The binder covered a mostly helical surface of the Gag protein from Dreissena polymorpha, where exposed hydrophobic side chains lay among acidic ones beside a short loop. The binder was a 117-residue nanobody, numbered here sequentially along its chain rather than by an antibody scheme. All structures and outcomes below came from computational prediction, not laboratory measurement.

Target sequence: MDREVELGYLEVIDKLERRFGYRELPETARVTFSSARQGEEESVDNWAYRVLTLAGKAFRDLPEEYIMQESILRFCMGAKEIEAGEQVINQRPVSIEQAIEKLKWAIHTHWLMYGRPKVSAKGGM

Starting nanobody: QVQLAESGGGLVQPGGSLRLSCSASGGLFFLYSMGWYRQAPGKQRELVASIGRVVRSRTNYADSVKGRFTISRDNVEKRVYLEMNNLKPEDTAVYYCNAKNSSGNYWGQGTQVTVSS

Predicted structure:
């Protein structure tokens, strides 16, 4: 492990808020949100959770409907499977639940068409 | 389909405190609005407190419990809590955990709270 303690961004911010009364500046929260991408080992569900949490911090003063629409967009645009995310955005999902379902389906159908990405194998093929 | 299990009920004297806990399993917990309802003998089930889903976790309380009860949620552990302070005999009821999303309402089996001398 090349890190001292592996803490997620949200865990760090939460600790700072509780321990020191820290409030993240809106500009910093919005940059974090707009640059977020699904991690290589991050499930679709965990990615959705993280997007929603970041959007809530980035847009805390705005209506929930705005936060949800921004979350849908970021969820699709930041998907690890780029082509799947593009497909889902083009279908104009009306809820984050629908976006999650559509993304999982798009990934599934891609694997059916082109095969699942392989973990690197010994043997040098 | 989320499944809910309550705990923490019991018998307590007036002025006492209890903490109810609700464990959730199945489904995507962070997409549910969560709440506590109660039903006293001979009365209809009523909302006690609610807390919104992760994007905007607004709390709402029945007037009769404001300032005495606090709802909170832990999205990592998939739990909802109801901290009940300064309990009164009229708080005696079966308390139910509730989860709500676009597909419906889901309920636990309930836990009895009795406030009596």
């Amino acid at each position: 492990m090349d890190r001292e303690v592996e803490l997620g961004y949200l865990e760090v911010i939460d600790k700072l808020e509780r321990r020191f009364g820290y409030r993240e500046l809106p500009e910093t929260a919005r940059v974090t949100f707009s640059s977020a991408r699904q991690g290589e080992e991050e499930s679709v569900d965990n990615w959705a959770y993280r997007v929603l949490t970041l959007a809530g911090k980035a847009f805390r003063d705005l209506p929930e409907e705005y936060i949800m629409q921004e979350s849908i967009l970021r969820f699709c645009m930041g998907a690890k499977e780029i082509e799947a995310g593009e497909q889902v955005i083009n279908q104009r999902p009306v809820s984050i639940e629908q976006a999650i379902e559509k993304l999982k389906w798009a990934i599934h159908t891609h694997w059916l068409m082109y095969g699942r990405p392989k973990v690197s194998a010994k043997g040098g093929m | 389909q989320v499944q809910l299990a309550e705990s923490g009920g019991g018998l307590v004297q007036p002025g006492g405190s209890l903490r109810l806990s609700c464990s959730a399993s199945g489904g995507l917990f962070f997409l549910y609005s969560m709440g506590w309802y109660r039903q006293a003998p001979g009365k209809q089930r009523e909302l006690v407190a609610s807390i919104g889903r992760v994007v905007r976790s607004r709390t709402n309380y029945a007037d009769s419990v404001k300032g005495r009860f606090t709802i909170s949620r832990d999205n990592v552990e998939k739990r909802v809590y109801l901290e009940m302070n300064n309990l009164k005999p009229e708080d005696t009821a079966v308390y139910y955990c509730n989860a709500k999303n676009s597909s419906g309402n889901y309920w636990g089996q309930g836990t009895q709270v009795t406030v009596s001398s």

In the starting model, CDR1 residues Leu28, Phe30 and Leu31 lay across the target's helices, while CDR2 residues 53 to 56 extended the interface toward the loop. Each candidate was made from, and compared with, the baseline, meaning the best design up to that point.

## Candidate 1: positions 30 and 31

When the binder took on Phe30→Pro and Leu31→Phe, its predicted engagement with the target was severely impaired. Phe30 had rested against target Ala48, Tyr49 and Leu52, and Leu31 against target Ile96 and Glu97. The mutant could not be placed reliably, so its contacts were unknown. Proline may have distorted CDR1, or phenylalanine may have crowded the interface, but the two effects could not be separated.

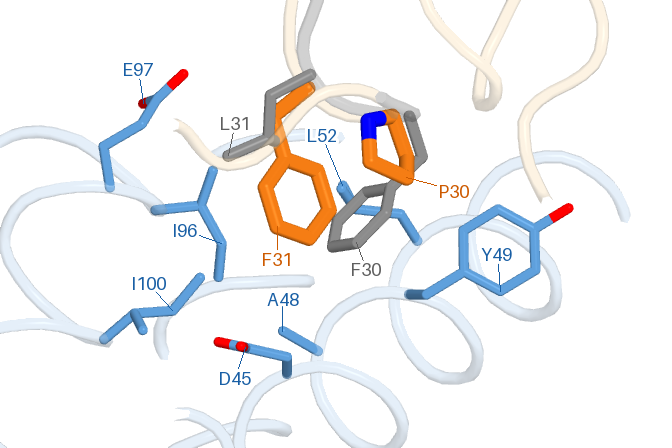
Phe30→Pro and Leu31→Phe near target Tyr49, Leu52, Ile96 and Glu97, with old side chains gray, new ones orange and target residues blue. Throughout, dashed lines are the polar contacts of just the one model drawn; the text follows the consensus of the predictions, so the two can differ.

## Candidate 2: position 28

With Leu28→Pro, predicted binding went down. Leucine had touched target Asp45 and Ile100, whereas proline made no consistent contact. Its ring folds back onto the backbone and probably lacked the reach to cover Ile100.

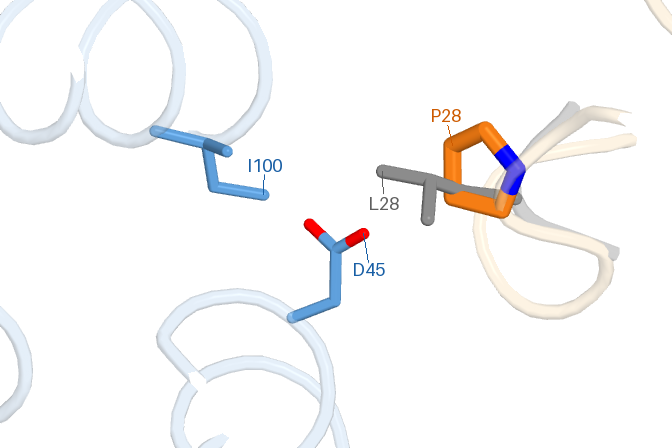
Leu28→Pro beside target Asp45 and Ile100.

## Candidate 3: position 28

Once Leu28→Tyr was made, the binder was predicted to bind better. Tyrosine kept leucine's contacts with target Asp45 and Ile100 and added a hydrogen bond to target Glu101. An aromatic ring tipped with a hydroxyl plausibly suited a site where a hydrophobic residue adjoined a carboxylate. This candidate became the baseline.

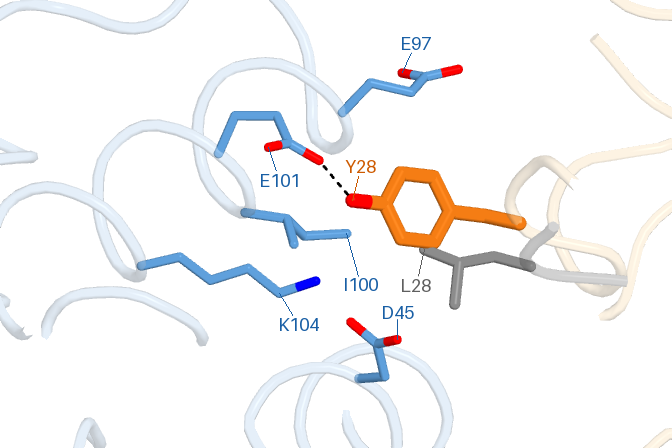
Leu28→Tyr among target Asp45, Ile100 and Glu101.

## Candidate 4: position 54

The Val54→Met change seemed to hurt modelled binding. In the baseline, this CDR2 valine touched target Tyr49, and methionine reached Leu52 and Thr53 as well. Elsewhere, binder Tyr28 gained packing against target Glu101, while binder Val55 lost target Glu64. The broader contacts did not explain the decline, although a long, flexible side chain may have unsettled its neighbor. Valine was retained.

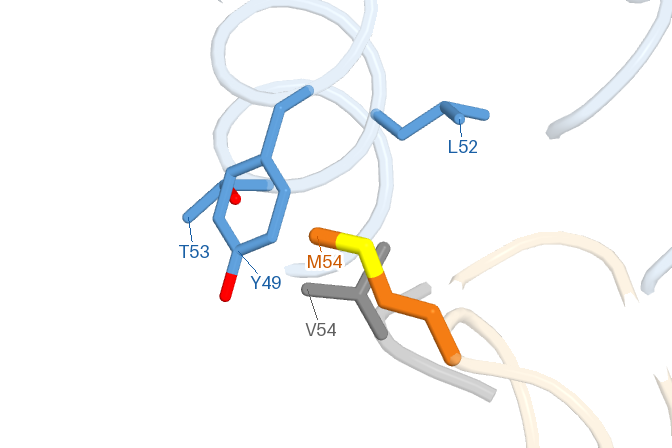
Val54→Met beside target Tyr49, Leu52 and Thr53.

## Candidate 5: position 28

In the Tyr28→Asn variant, the binder's predicted hold on the target was much weaker. Tyrosine's contacts with target Asp45, Ile100 and Glu101 gave way to a model with no dependable binding arrangement. Asparagine can donate hydrogen bonds, but it was presumably too short and polar to replace the ring.

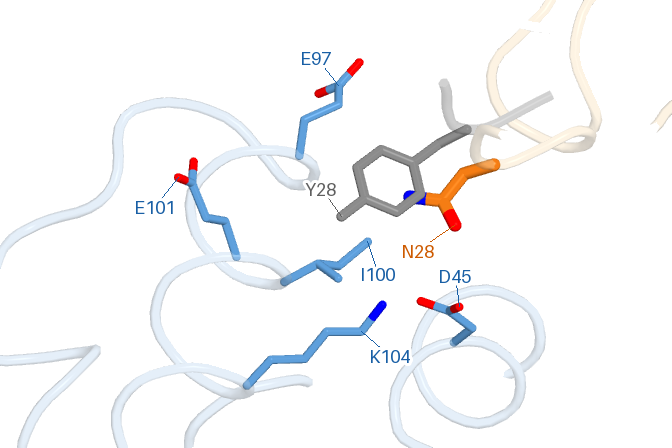
Tyr28→Asn near target Asp45, Ile100 and Glu101.

## Candidate 6: position 28

Tyr28→Thr greatly weakened predicted binding. Threonine only grazed target Asp45, giving up the Ile100 packing and the Glu101 hydrogen bond. Binder Phe30 picked up target Asp45 and binder Arg53 formed a salt bridge with target Glu97, while binder Leu31 and Val55 lost target Ile96 and Glu64, respectively. A hydroxyl held close to the backbone was apparently no substitute for one at the end of a ring.

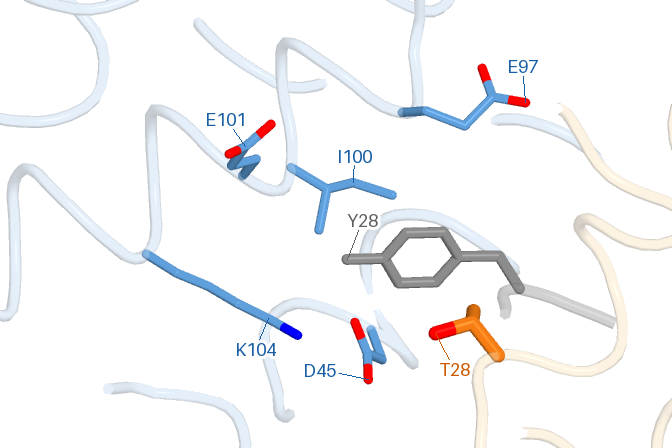
Tyr28→Thr near target Asp45, Glu97, Ile100 and Glu101.

## Candidate 7: position 56

When the binder took on Arg56→Tyr, its computed engagement was strongly impaired. This CDR2 arginine had hydrogen-bonded to the backbone of Arg60 and Leu62 in the target's loop. Tyrosine made neither bond and simply lay against target Glu64. Arginine's long arm and multiple donors are well suited to backbone carbonyls, and they probably secured this edge of the interface.

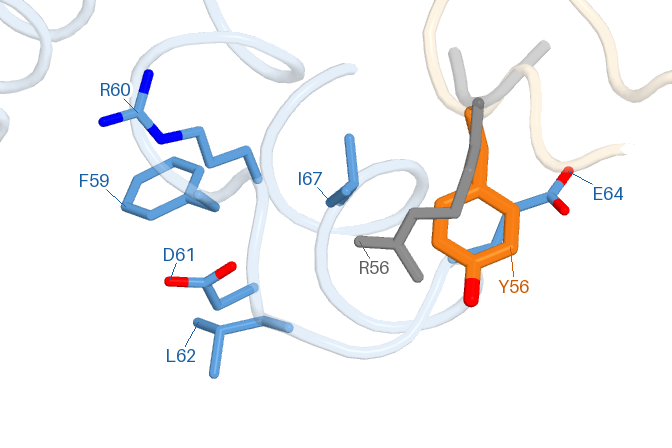
Arg56→Tyr beside target Arg60, Leu62 and Glu64.

## Candidate 8: position 55

With Val55→Thr, predicted binding stayed about level. Valine had nestled among target Leu52, Glu64, Ile67 and Met68. Threonine, which has nearly the same shape, kept Leu52 and Ile67, lost Met68 and hydrogen-bonded to Glu64, while binder Leu31 gained contact with target Leu52. The polar gain may have offset the hydrophobic loss, and the baseline kept valine.

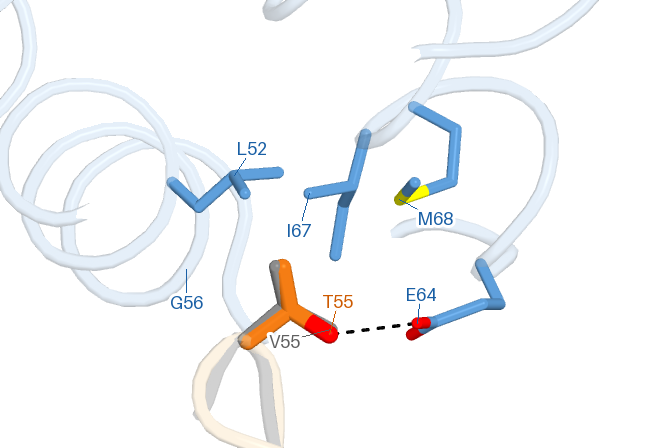
Val55→Thr among target Leu52, Glu64, Ile67 and Met68.

## Candidate 9: position 55

Once Val55→Gln was made, the binder was expected to bind far worse. Like threonine, glutamine touched target Leu52 and Ile67, lost Met68 and hydrogen-bonded to Glu64. Binder Tyr28 also gained packing against target Glu101. Such similar contacts could not account for so different an outcome. Possibly the site preferred a compact side chain branched near the backbone to a long, flexible amide.

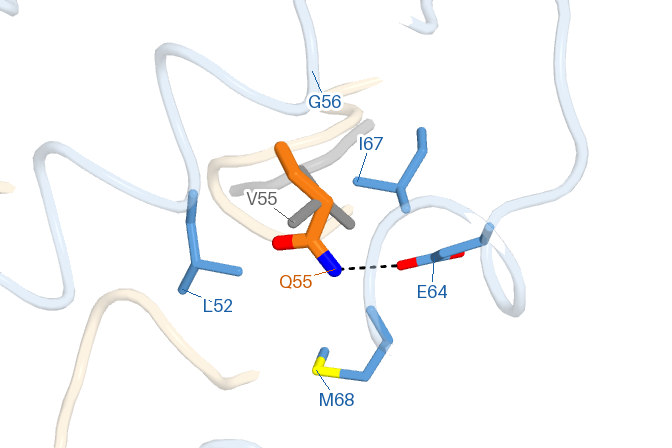
Val55→Gln among target Leu52, Glu64, Ile67 and Met68.

## Candidate 10: position 53

The Arg53→Leu change appeared to hurt predicted binding. This CDR2 arginine had formed a salt bridge with target Glu64 and packed against both it and Met68, whereas leucine merely brushed them. The binder shifted, and its Val55 left target Glu64, Ile67 and Met68 and met target Thr53. Binder Tyr28 gained packing against target Glu101. The salt bridge had probably helped hold CDR2 over its hydrophobic patch, and arginine was retained.

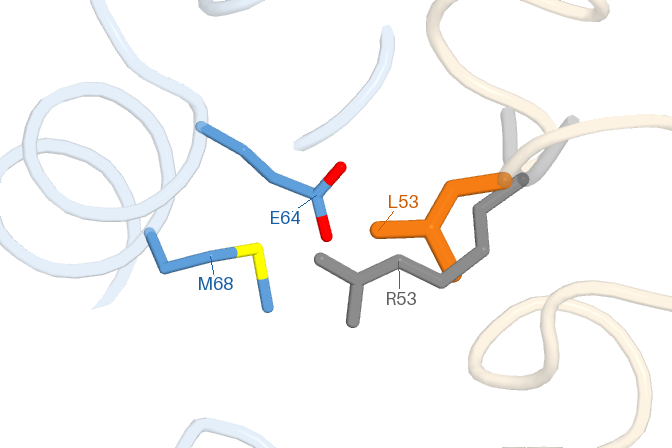
Arg53→Leu beside target Glu64 and Met68.

## Candidate 11: positions 30 and 101

In the variant combining Phe30→Trp and Asn101→Lys, the binder's modelled hold was stronger. Tryptophan covered the same target residues as phenylalanine, Ala48, Tyr49 and Leu52, with a larger ring. In CDR3, asparagine had made no lasting contact, but lysine formed a salt bridge with target Glu97. Binder Arg56 also gained packing against target Glu64. Either mutation could have helped, and neither was tested alone. Both entered the baseline.

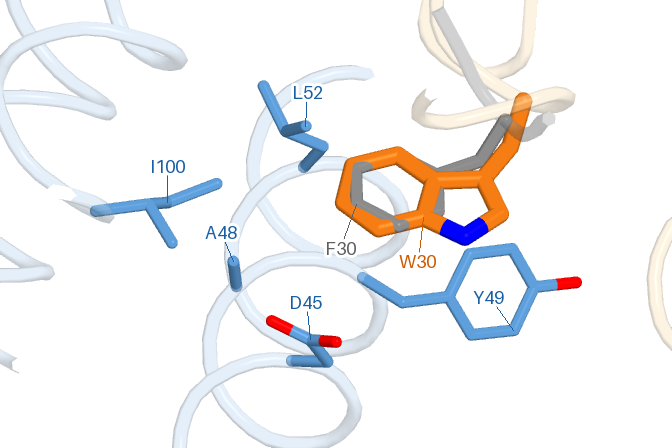
Phe30→Trp against target Ala48, Tyr49 and Leu52.

## Candidate 12: position 55

Val55→Ile strengthened predicted binding. Isoleucine touched the same target residues as valine: Leu52, Glu64, Ile67 and Met68. Its extra carbon probably filled the site more completely while preserving the branching shared by valine and threonine but absent from glutamine. The mutation was carried forward.

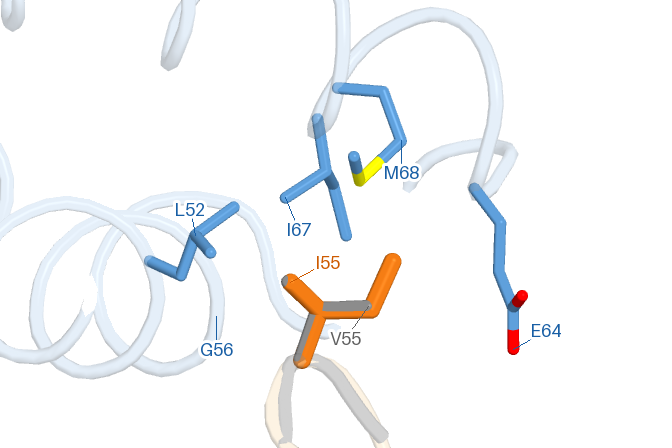
Val55→Ile among target Leu52, Glu64, Ile67 and Met68.

## Candidate 13: position 58

When the binder took on Arg58→Leu, its predicted engagement was essentially preserved. Neither side chain at this CDR2 position made sustained contact with the target, which likely explained why removing a charge mattered so little. The baseline kept arginine.

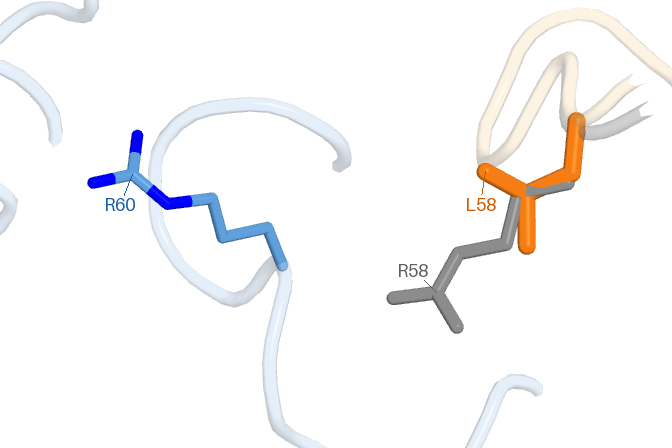
Arg58→Leu near target Arg60.

## Candidate 14: position 28

With Tyr28→Leu, which restored the starting residue, computed binding fell. In this baseline, tyrosine lay against target Glu97 and Ile100 and hydrogen-bonded to Glu101, whereas leucine touched only Asp45. The intervening mutations had thus not made tyrosine dispensable, and it was retained.

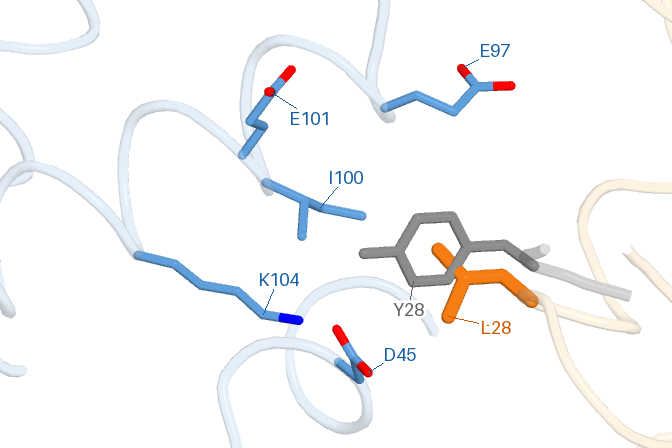
Tyr28→Leu among target Asp45, Glu97, Ile100 and Glu101.

## Candidate 15: position 30

Once Trp30→Gly was made, the binder was predicted to bind far worse. Tryptophan had covered target Ala48, Tyr49 and Leu52, while glycine scarcely reached Tyr49. The backbone of binder Phe29 gained a hydrogen bond to target Tyr49, but binder Arg53 lost target Met68, and binder Val54 lost target Tyr49 and Thr53. Removing the ring probably exposed the hydrophobic patch and loosened CDR2 as well. The baseline was unchanged.

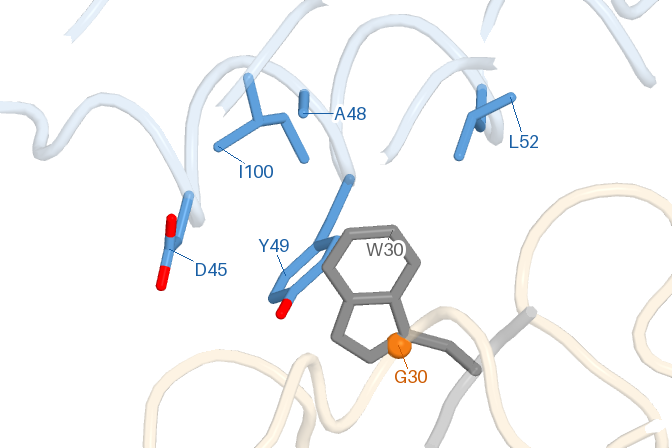
Trp30→Gly beside target Ala48, Tyr49 and Leu52.

## The resulting design

The best design was candidate 12, carrying Leu28→Tyr, Phe30→Trp, Val55→Ile and Asn101→Lys. It was predicted to bind far better than the starting nanobody, and its interface was modelled with confidence.

Final nanobody: QVQLAESGGGLVQPGGSLRLSCSASGGYFWLYSMGWYRQAPGKQRELVASIGRVIRSRTNYADSVKGRFTISRDNVEKRVYLEMNNLKPEDTAVYYCNAKKSSGNYWGQGTQVTVSS

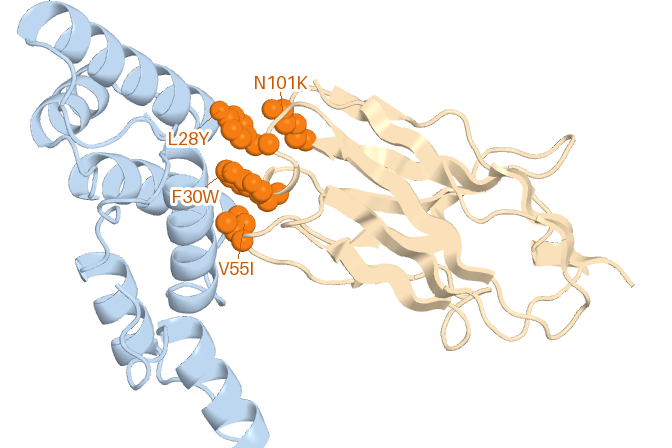
The final complex, with the target pale blue, the binder pale orange and side chains that differ from the start as orange spheres.

## What the predictions favored

On the hydrophobic surface, the predictions favored a large aromatic residue at binder position 30, over target Ala48, Tyr49 and Leu52, and isoleucine at 55, among target Leu52, Ile67 and Met68. Valine was preferred to methionine at 54. Binder Leu31 and framework Asn75 also contacted the target, but neither was varied alone.

Around this core, they favored long side chains able to reach polar partners. Binder Tyr28 covered target Ile100 and bonded to Glu101, binder Arg53 paired with target Glu64, and binder Arg56 bonded to the target's loop backbone. Binder Lys101 paired with target Glu97, although its separate contribution remained unknown.

The predictions argued against short side chains at binder position 28, glycine at 30, glutamine at 55, and the uncharged replacements tried at 53 and 56. Additional contacts did not ensure better predicted binding, and side-chain shape and reach appeared to matter as much as the ability to form a hydrogen bond.